Student: The target is RuvC, the crossover junction endodeoxyribonuclease of Caldanaerobacter subterraneus subsp. tengcongensis. Which part of it are we concerned with?

Tutor: A mostly helical surface, with adjoining loops and a little strand. All the structures and binding outcomes we discuss are computed, not measured.

Student: The target sequence is: MRVLGIDPGIATLGYGVVEYKNNKFSPIVYGAITTDAGVDKAFRLYTLYKGLEDIIKLYRPEIVAIEELFYNKNSKTVITIGEVRGISILAAVNSGVKVYEYTPLQVKQAVVGYGRAEKQQVQQMVKVLLNLDEIPKPDDVADALAVAICHCHSNNMLERLGYGR

The binder is a nanobody, and it starts as: QWQLVESGGGLVQAGGSLRLSCTASGFTFSDYLMGWYRQTAGNEREWVAFIHIDGRTAYADSVKGRFTISRDNAKNTVYLQMNSLKPEDTAVYYCAAINLALGGGWHWGQGTPVTVSS

In silico complex, binder last:
């Protein structure tokens, strides 16, 4: 099974494809799609959409995992993240790929083992759990891999395998 | 039935050493990433160290160079050698196991208290 994790951001969208095979997780591909702030937002969103569509076509993930939007107040940054999440979900749906969402707390719990982990601890555990030589950069890439790992370790996976619902 | 049982905790003076052990049963130990966490009163658990199924290790910055994690798959046991102990190392130490396979989750021991006096 292959899971595509996404860390949505307009300047930098992090992605990572993790495969489960033979009772082991392995990274297949990871990286970032970047856009310039000087480009019109509609074209930036288009670039991110097309980049995700290409990744899905090439690597054939069965599942897309995206972090849930969590915010304490309305801001332009939160709205823009919502727009990137929207086009990311659309790219998955148009490609016939099921989407799962996870809160920041769920990601931290799954990757580090507790919900108040610092971002650096999450990134270090991504390296450890995927057996990487170095922490992926930019940080958005490590965060995307964390979301993919979260899906693989979630109760949703146990329920899909028939261990309980 | 899953079980993780920690031992080796106790009282030690600053600068001293302790060796923690965690013995596992009810699962295929060699398929699990094993680790140690610690928790002080009123705080969340803090990651300390992990050892991968292939023997690769990782440490929190606060313990790097002082603590060594190891595993013995034949005895279903993971160890934490704690050297140059400091009062801030005082905590309940928990053994943790995580399955890298799909459907895996975190499994925890009941903890072993460690007190480092100044």
């Amino acid at each position: 099974m292959r899971v595509l994790g996404i860390d949505p951001g307009i300047a930098t969208l992090g992605y990572g494809v993790v495969e489960y095979k033979n009772n082991k997780f392995s990274p297949i591909v990871y990286g970032a799609i970047t856009t310039d702030a000087g480009v019109d937002k509609a074209f930036r969103l288009y670039t991110l959409y097309k980049g995700l569509e290409d990744i899905i076509k090439l690597y054939r993930p069965e599942i897309v995992a995206i972090e849930e939007l969590f915010y304490n107040k309305n801001s332009k940054t939160v709205i823009t993240i919502g727009e990137v999440r929207g086009i990311s979900i659309l790219a998955a749906v148009n490609s016939g790929v099921k989407v799962y969402e996870y809160t920041p707390l769920q990601v931290k719990q799954a990757v580090v083992g507790y919900g108040r982990a610092e971002k650096q601890q999450v990134q270090q555990m991504v390296k450890v759990l995927l057996n990487l030589d170095e922490i992926p950069k930019p940080d958005d890439v490590a965060d995307a891999l964390a979301v993919a790992i979260c899906h693989c370790h979630s109760n949703n996976m146990l329920e899909r395998l028939g261990y309980g619902r | 039935q899953w079980q993780l049982v920690e031992s080796g905790g106790g009282l030690v003076q600053a600068g001293g050493s302790l060796r923690l052990s965690c013995t596992a049963s009810g699962f295929t130990f060699s398929d699990y990433l094993m680790g140690w966490y610690r928790q002080t009163a009123g705080n969340e658990r803090e990651w300390v160290a992990f050892i991968h199924i292939d023997g690769r290790t990782a440490y929190a910055d606060s313990v790097k160079g002082r603590f060594t994690i190891s595993r013995d798959n034949a005895k279903n046991t993971v160890y934490l050698q704690m050297n140059s102990l400091k009062p801030e190392d005082t905590a309940v130490y928990y053994c943790a196991a995580i399955n890298l396979a799909l459907g895996g989750g975190w499994h925890w021991g009941q903890g072993t208290p460690v007190t480092v006096s100044s």

Numbering runs sequentially along each chain, not by an antibody scheme. What does H52Y do to recognition of the target?

Tutor: Binder H52 is in CDR2. The starting design has no reliable placement on the target, so its contacts are unknown. Predicted recognition suffers. Tyrosine is bulkier than histidine, but this candidate's placement is uncertain too, so I cannot give a structural cause.

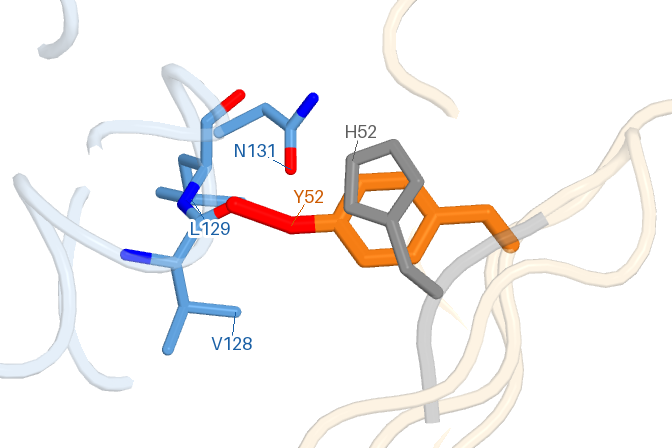
H52Y is shown with target V128, L129 and N131, with the old side chain in gray, the new one in orange and the target's residues in blue. The close-ups each come from a single predicted structure, whose polar contacts are dashed; a bond that most other predictions lack is treated as absent in the text.

Student: Call the best design so far the parent. By your best estimate, does R56H strengthen, weaken or preserve its binding?

Tutor: R56 is also in CDR2, with no known partner. The substitution weakens binding, by this prediction. Histidine gives up arginine's reach and most of its charge, though without a trustworthy complex I cannot say whether either matters.

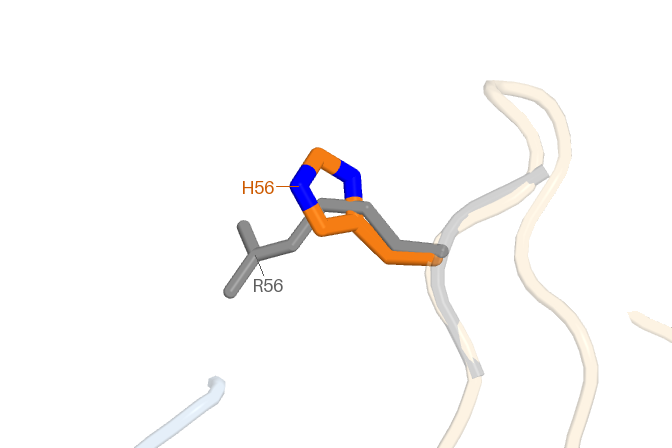
R56H is shown with the old binder laid onto the new pose and no target residue close enough to draw.

Student: How does L100P fare against the parent?

Tutor: L100 lies in CDR3, its contacts likewise undefined. The candidate is predicted to fare worse. Proline restricts the backbone and removes its amide hydrogen, which might distort the loop, but the binding arrangement remains unclear.

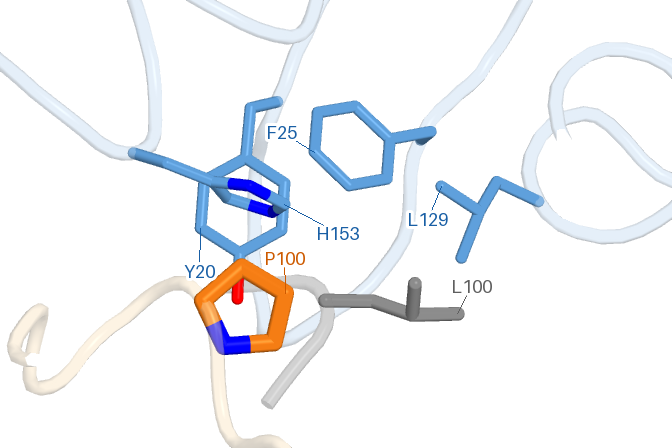
L100P is shown with target Y20, F25, L129 and H153.

Student: Would L100I be a step backward?

Tutor: This replaces the same CDR3 leucine, and yes, modelled binding worsens, again without a dependable placement. Isoleucine is similarly hydrophobic but branches nearer the backbone. Together with the proline result, that hints that leucine's particular shape suits this position.

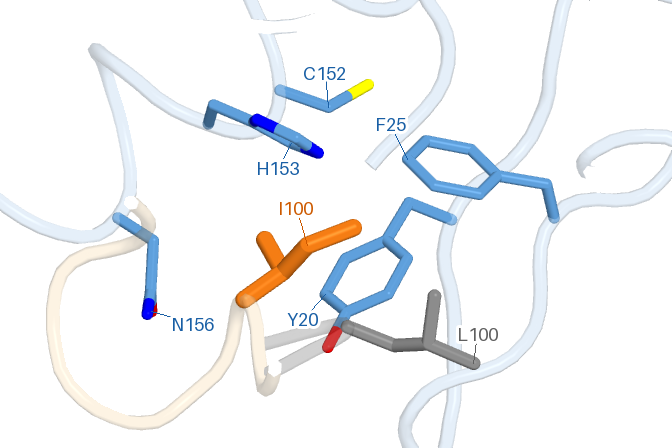
L100I is shown with target Y20, F25, C152, H153 and N156, with the old binder laid onto the new pose.

Student: Do I53L, R56K and A101V together compromise recognition?

Tutor: I53 and R56 are in CDR2 and A101 is in CDR3, none with established contacts. Yes, predicted recognition is compromised, so the starting design remains the parent. Each substitution is chemically modest, and with the complex still unresolved, none can be singled out.

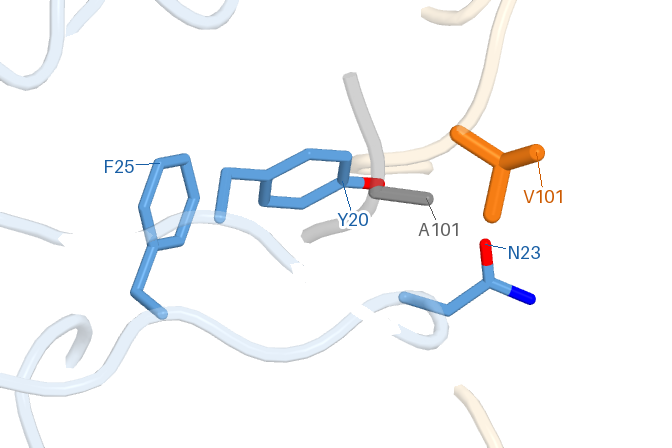
A101V is shown with target Y20, N23 and F25.

Student: How does L102P compare with the parent in affinity?

Tutor: L102 is another CDR3 residue with no assignable partners. The candidate outperforms the parent in predicted affinity and takes its place. The binder now has a credible placement, with P102 resting against target Y20, M157 and L161. Proline's compact, nonpolar ring suits that hydrophobic patch, and its rigidity may hold CDR3 in a shape that fits.

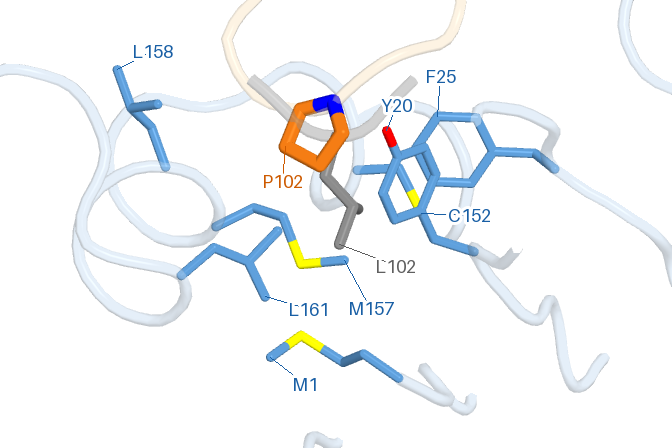
L102P is shown with target residues including Y20, F25, M157 and L161.

Student: What effect does D31N have on recognition?

Tutor: D31, in CDR1, only grazes target N23. Predicted recognition looks essentially the same, so the parent stays. N31 makes the same glancing contact, suggesting that a negative charge matters little at this edge of the interface.

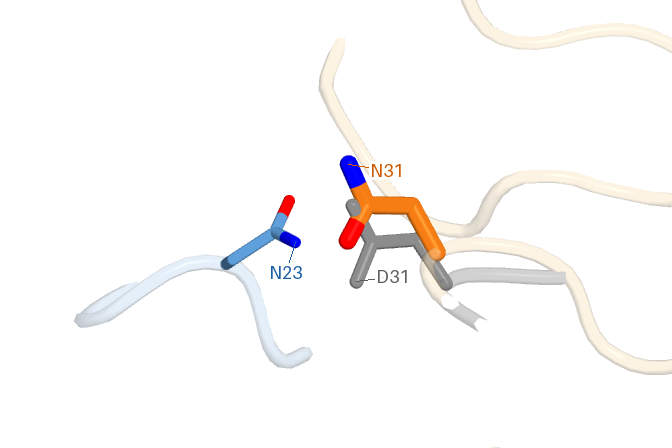
D31N is shown with target N23.

Student: Would you expect I53T to strengthen, weaken or preserve binding?

Tutor: I53, in CDR2, has no lasting contact with the target. The substitution preserves binding, by this prediction, and the parent is unchanged. The smaller, more polar threonine finds no partner either, which probably explains the indifference.

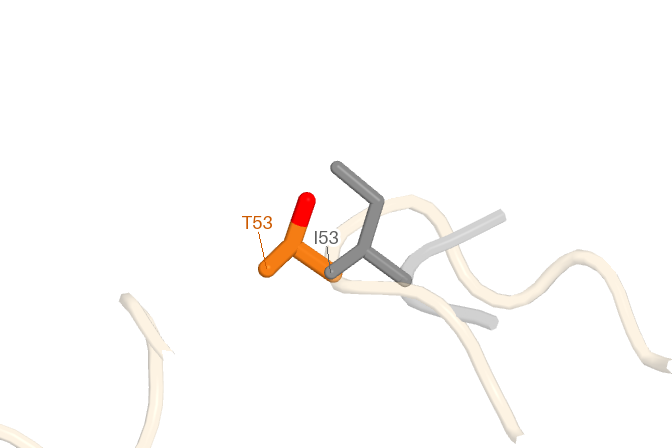
I53T is shown with no target residue near enough to draw.

Student: How does a candidate combining I53T, R56K and I98V fare?

Tutor: I53 has no steady partner. R56 lies against target N131, hydrogen-bonds to it and forms a salt bridge with D133. I98, in CDR3, sits against target L129 and H153. The candidate is predicted to fare better, and all three substitutions carry forward.

T53 still makes no lasting contact. K56 keeps the salt bridge, as its positive charge allows, but loses N131, and the shorter V98 only brushes L129 and H153. These contacts do not explain the gain. I53T alone is neutral, but that does not tell us how to divide the credit.

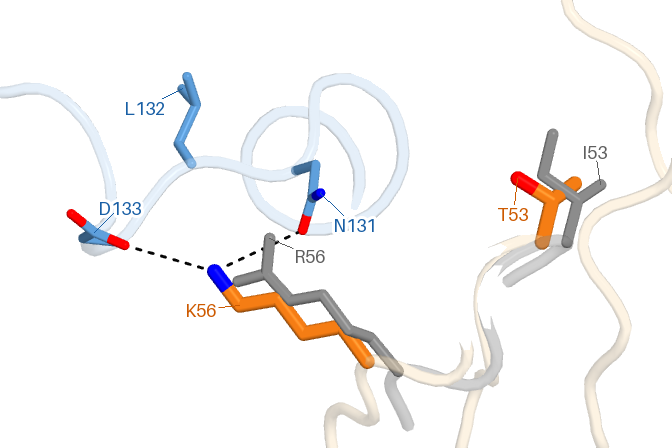
R56K and I53T are shown with target N131, L132 and D133.

Student: Would W106F be a step backward for this binder?

Tutor: W106, in CDR3, hydrogen-bonds to the backbone of target A110 and leans on V112 and G113. No, the prediction is more like standing still, and the parent keeps its tryptophan. Phenylalanine lacks the ring NH for that bond, but it lies against target V111, V112, G113 and M125. This nonpolar contact may make up for the loss.

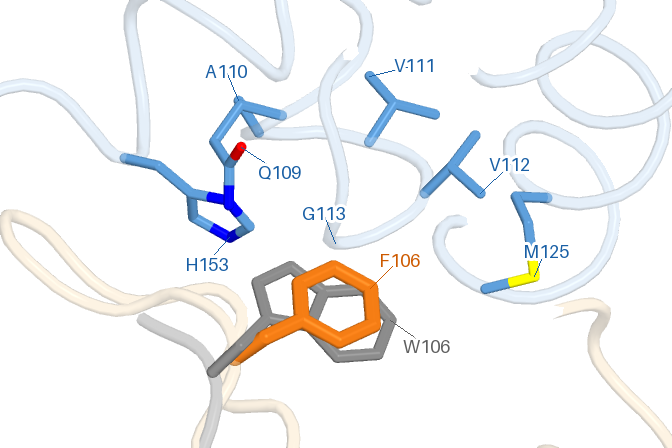
W106F is shown with target residues including A110, V111, V112, G113 and M125.

Student: Does A58H compromise recognition?

Tutor: A58, in CDR2, just reaches target V128. No, predicted recognition improves greatly, and this candidate becomes the parent. H58 hydrogen-bonds to target K127 and N131 while fitting against both of them and V128. Elsewhere, binder W47 gains contact with target Q121, including a hydrogen bond from its own backbone, and binder H52 bonds to the backbone of target L129.

Histidine's flat ring with polar nitrogens probably fills space that alanine leaves empty, in a spot that is partly polar and partly hydrophobic. That may help seat the neighbouring surface too.

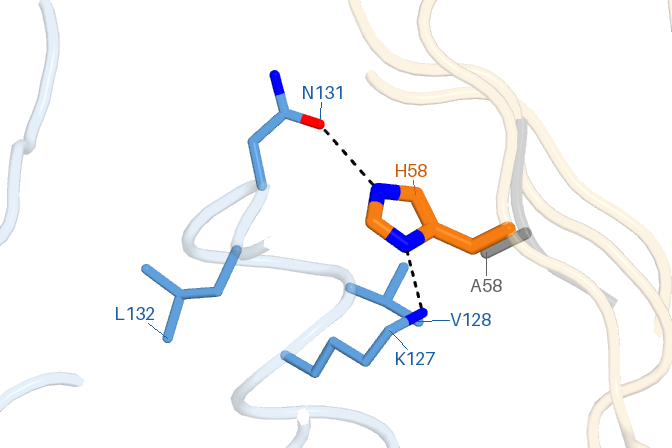
A58H is shown with target K127, V128, N131 and L132.

Student: With K56G, P102L and W106F together, how does affinity compare with the parent's?

Tutor: In this parent, K56 contacts target N131, hydrogen-bonds to its backbone and pairs with D133. P102 nestles among target Y20, F25, M157 and L161. W106 bonds to the A110 backbone and covers V111, V112, G113 and M125. The candidate falls far short in predicted affinity.

G56 loses the salt bridge and hydrogen bond and only skims N131. L102 loses L161, and F106 loses A110 and M125. Binder framework residues R45 and W47 also let go of target Q121. Since W106F alone is neutral in an earlier parent, I suspect the missing charge and the looser loops, but this candidate cannot separate the causes.

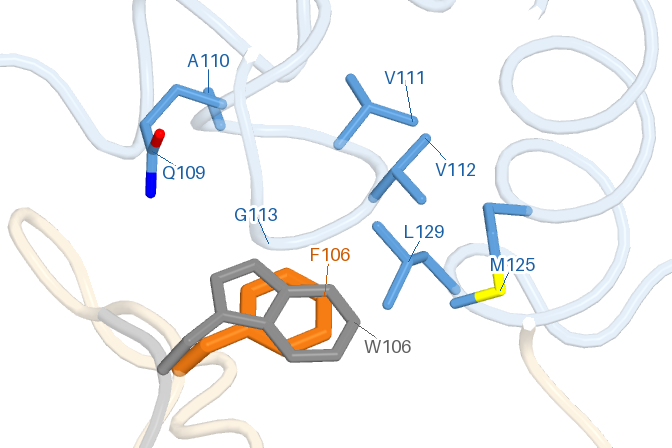
W106F is shown with target residues including A110, V111, V112, G113, M125 and L129.

Student: How does H58S affect recognition?

Tutor: H58 has its hydrogen bonds to target K127 and N131 and its contact with V128. Predicted recognition suffers badly. S58 retains only a faint touch on V128. Binder W47 loses target Q121, and binder Y37 no longer rests on target V112. Serine can form hydrogen bonds, but it is nearly as small as alanine and appears too short to reach these partners.

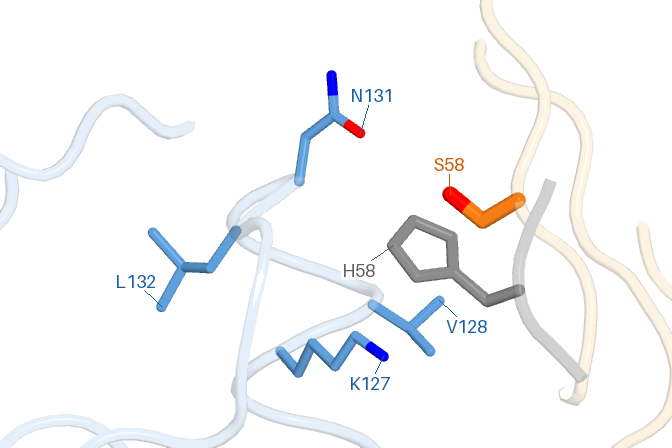
H58S is shown with target K127, V128, N131 and L132.

Student: And does H58R strengthen, weaken or preserve binding?

Tutor: It replaces the same ring lying against target K127, V128 and N131. It weakens binding greatly, by this prediction. R58 still contacts V128 and hydrogen-bonds to N131, and it adds a bond to the backbone of target L132, while binder A101 picks up target Y20. However, it puts a positive charge beside target K127, and the same Y37 and W47 contacts disappear as with serine.

Repulsion and extra length probably outweigh the gains. Across alanine, serine, arginine and histidine, the position seems to want a medium-sized, polar, largely uncharged side chain.

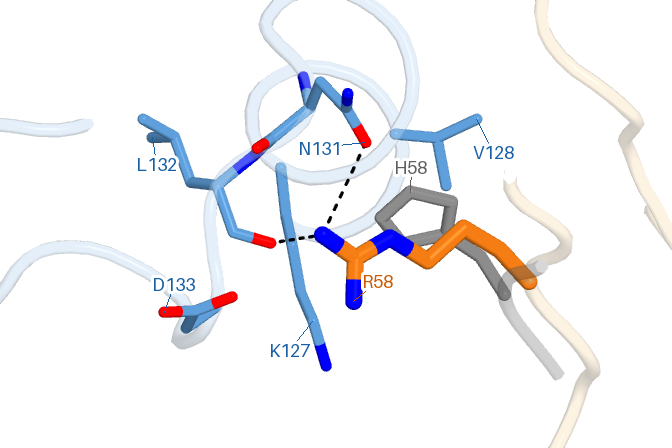
H58R is shown with target K127, V128, N131, L132 and D133.

Student: How does W106I fare compared with the parent?

Tutor: W106 spans target V111, V112, G113 and M125 and bonds to the A110 backbone. The candidate is predicted to fare far worse. I106 makes only slight contact with V112 and G113. Binder L33 loses target L129, and R45 loses its packing against target Y114 and its bond to Q121. New contacts, from binder Y32 to target N23 and from L100 to Y20 and N23, suggest that the binder shifts.

Phenylalanine also lacks the A110 bond yet is tolerated in an earlier parent, so the likelier problem is losing a broad aromatic face.

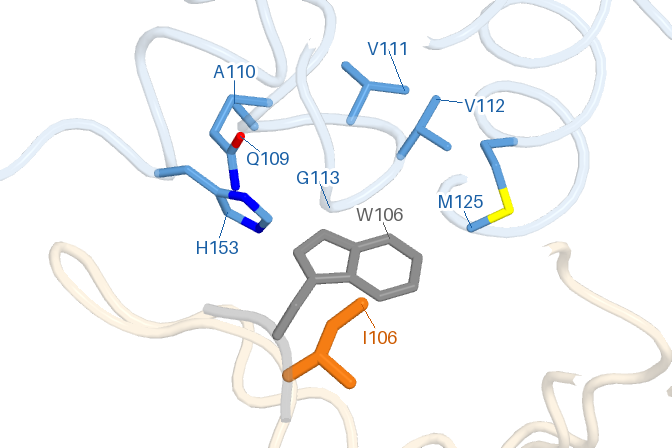
W106I is shown with target residues including A110, V111, V112, G113 and M125.

Student: Would N99S be a step backward?

Tutor: N99, in CDR3, lightly brushes target H153. No, predicted binding more or less stands still, and the parent stays. The backbone of S99 hydrogen-bonds to H153, but binder L100 loses target L129 and P102 loses F25. The loop may simply be trading one small advantage for another.

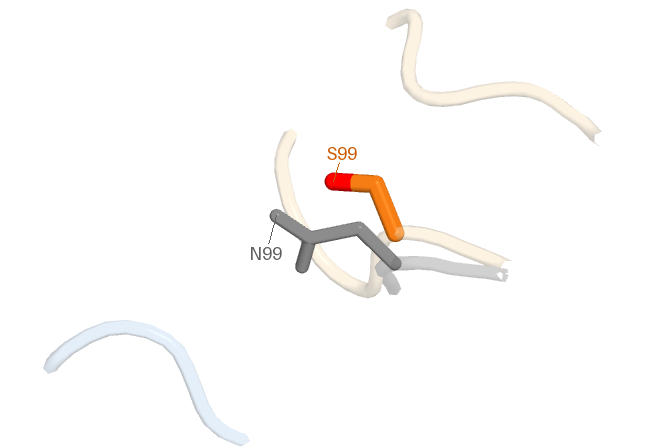
N99S is shown with no target residue close enough to draw.

Student: Which design is best overall?

Tutor: The one carrying I53T, R56K, A58H, I98V and L102P. It is predicted to bind far better than the starting design, with a confidently modelled interface. Its sequence is: QWQLVESGGGLVQAGGSLRLSCTASGFTFSDYLMGWYRQTAGNEREWVAFIHTDGKTHYADSVKGRFTISRDNAKNTVYLQMNSLKPEDTAVYYCAAVNLAPGGGWHWGQGTPVTVSS

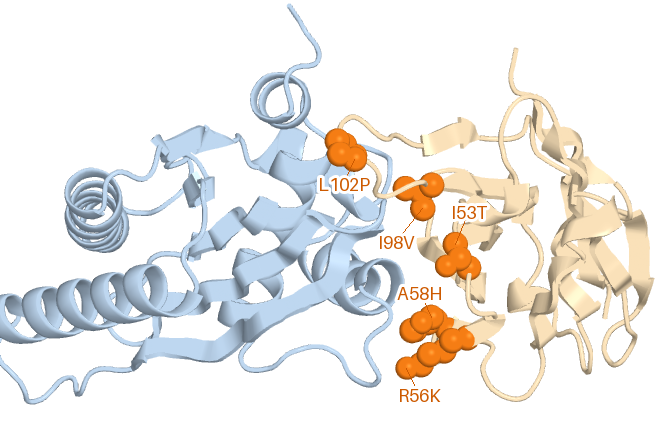
The whole final complex is shown with the target in pale blue, the binder in pale orange and the side chains that differ from the start as orange spheres.

Student: So what does this target want from a binder?

Tutor: In CDR3, the predictions favor proline at 102 against the hydrophobic patch of target Y20, F25, M157 and L161, and a large aromatic at 106 over target V111 to G113 and M125. They also favor leucine at 100, which in the final model meets target F25, L129 and H153.

In CDR2, they favor histidine at 58 beside target K127, V128 and N131. A positive side chain at 56, facing target D133, also looks useful, though that evidence is less direct. Binder H52 and D54 add hydrogen bonds nearby, and F50 covers target M125 and V128. The framework shares the interface, with Y37, E44 and R45 around target Y114 and W47 along the helix from Q121 to V128, although no candidate tests those positions.

Binder positions 31, 53 and 99 tolerate the single substitutions tried. The predictions argue against a tiny or positively charged side chain at 58, isoleucine in place of the aromatic at 106 and, in the starting design at least, tyrosine at 52, histidine at 56, and proline or isoleucine at 100.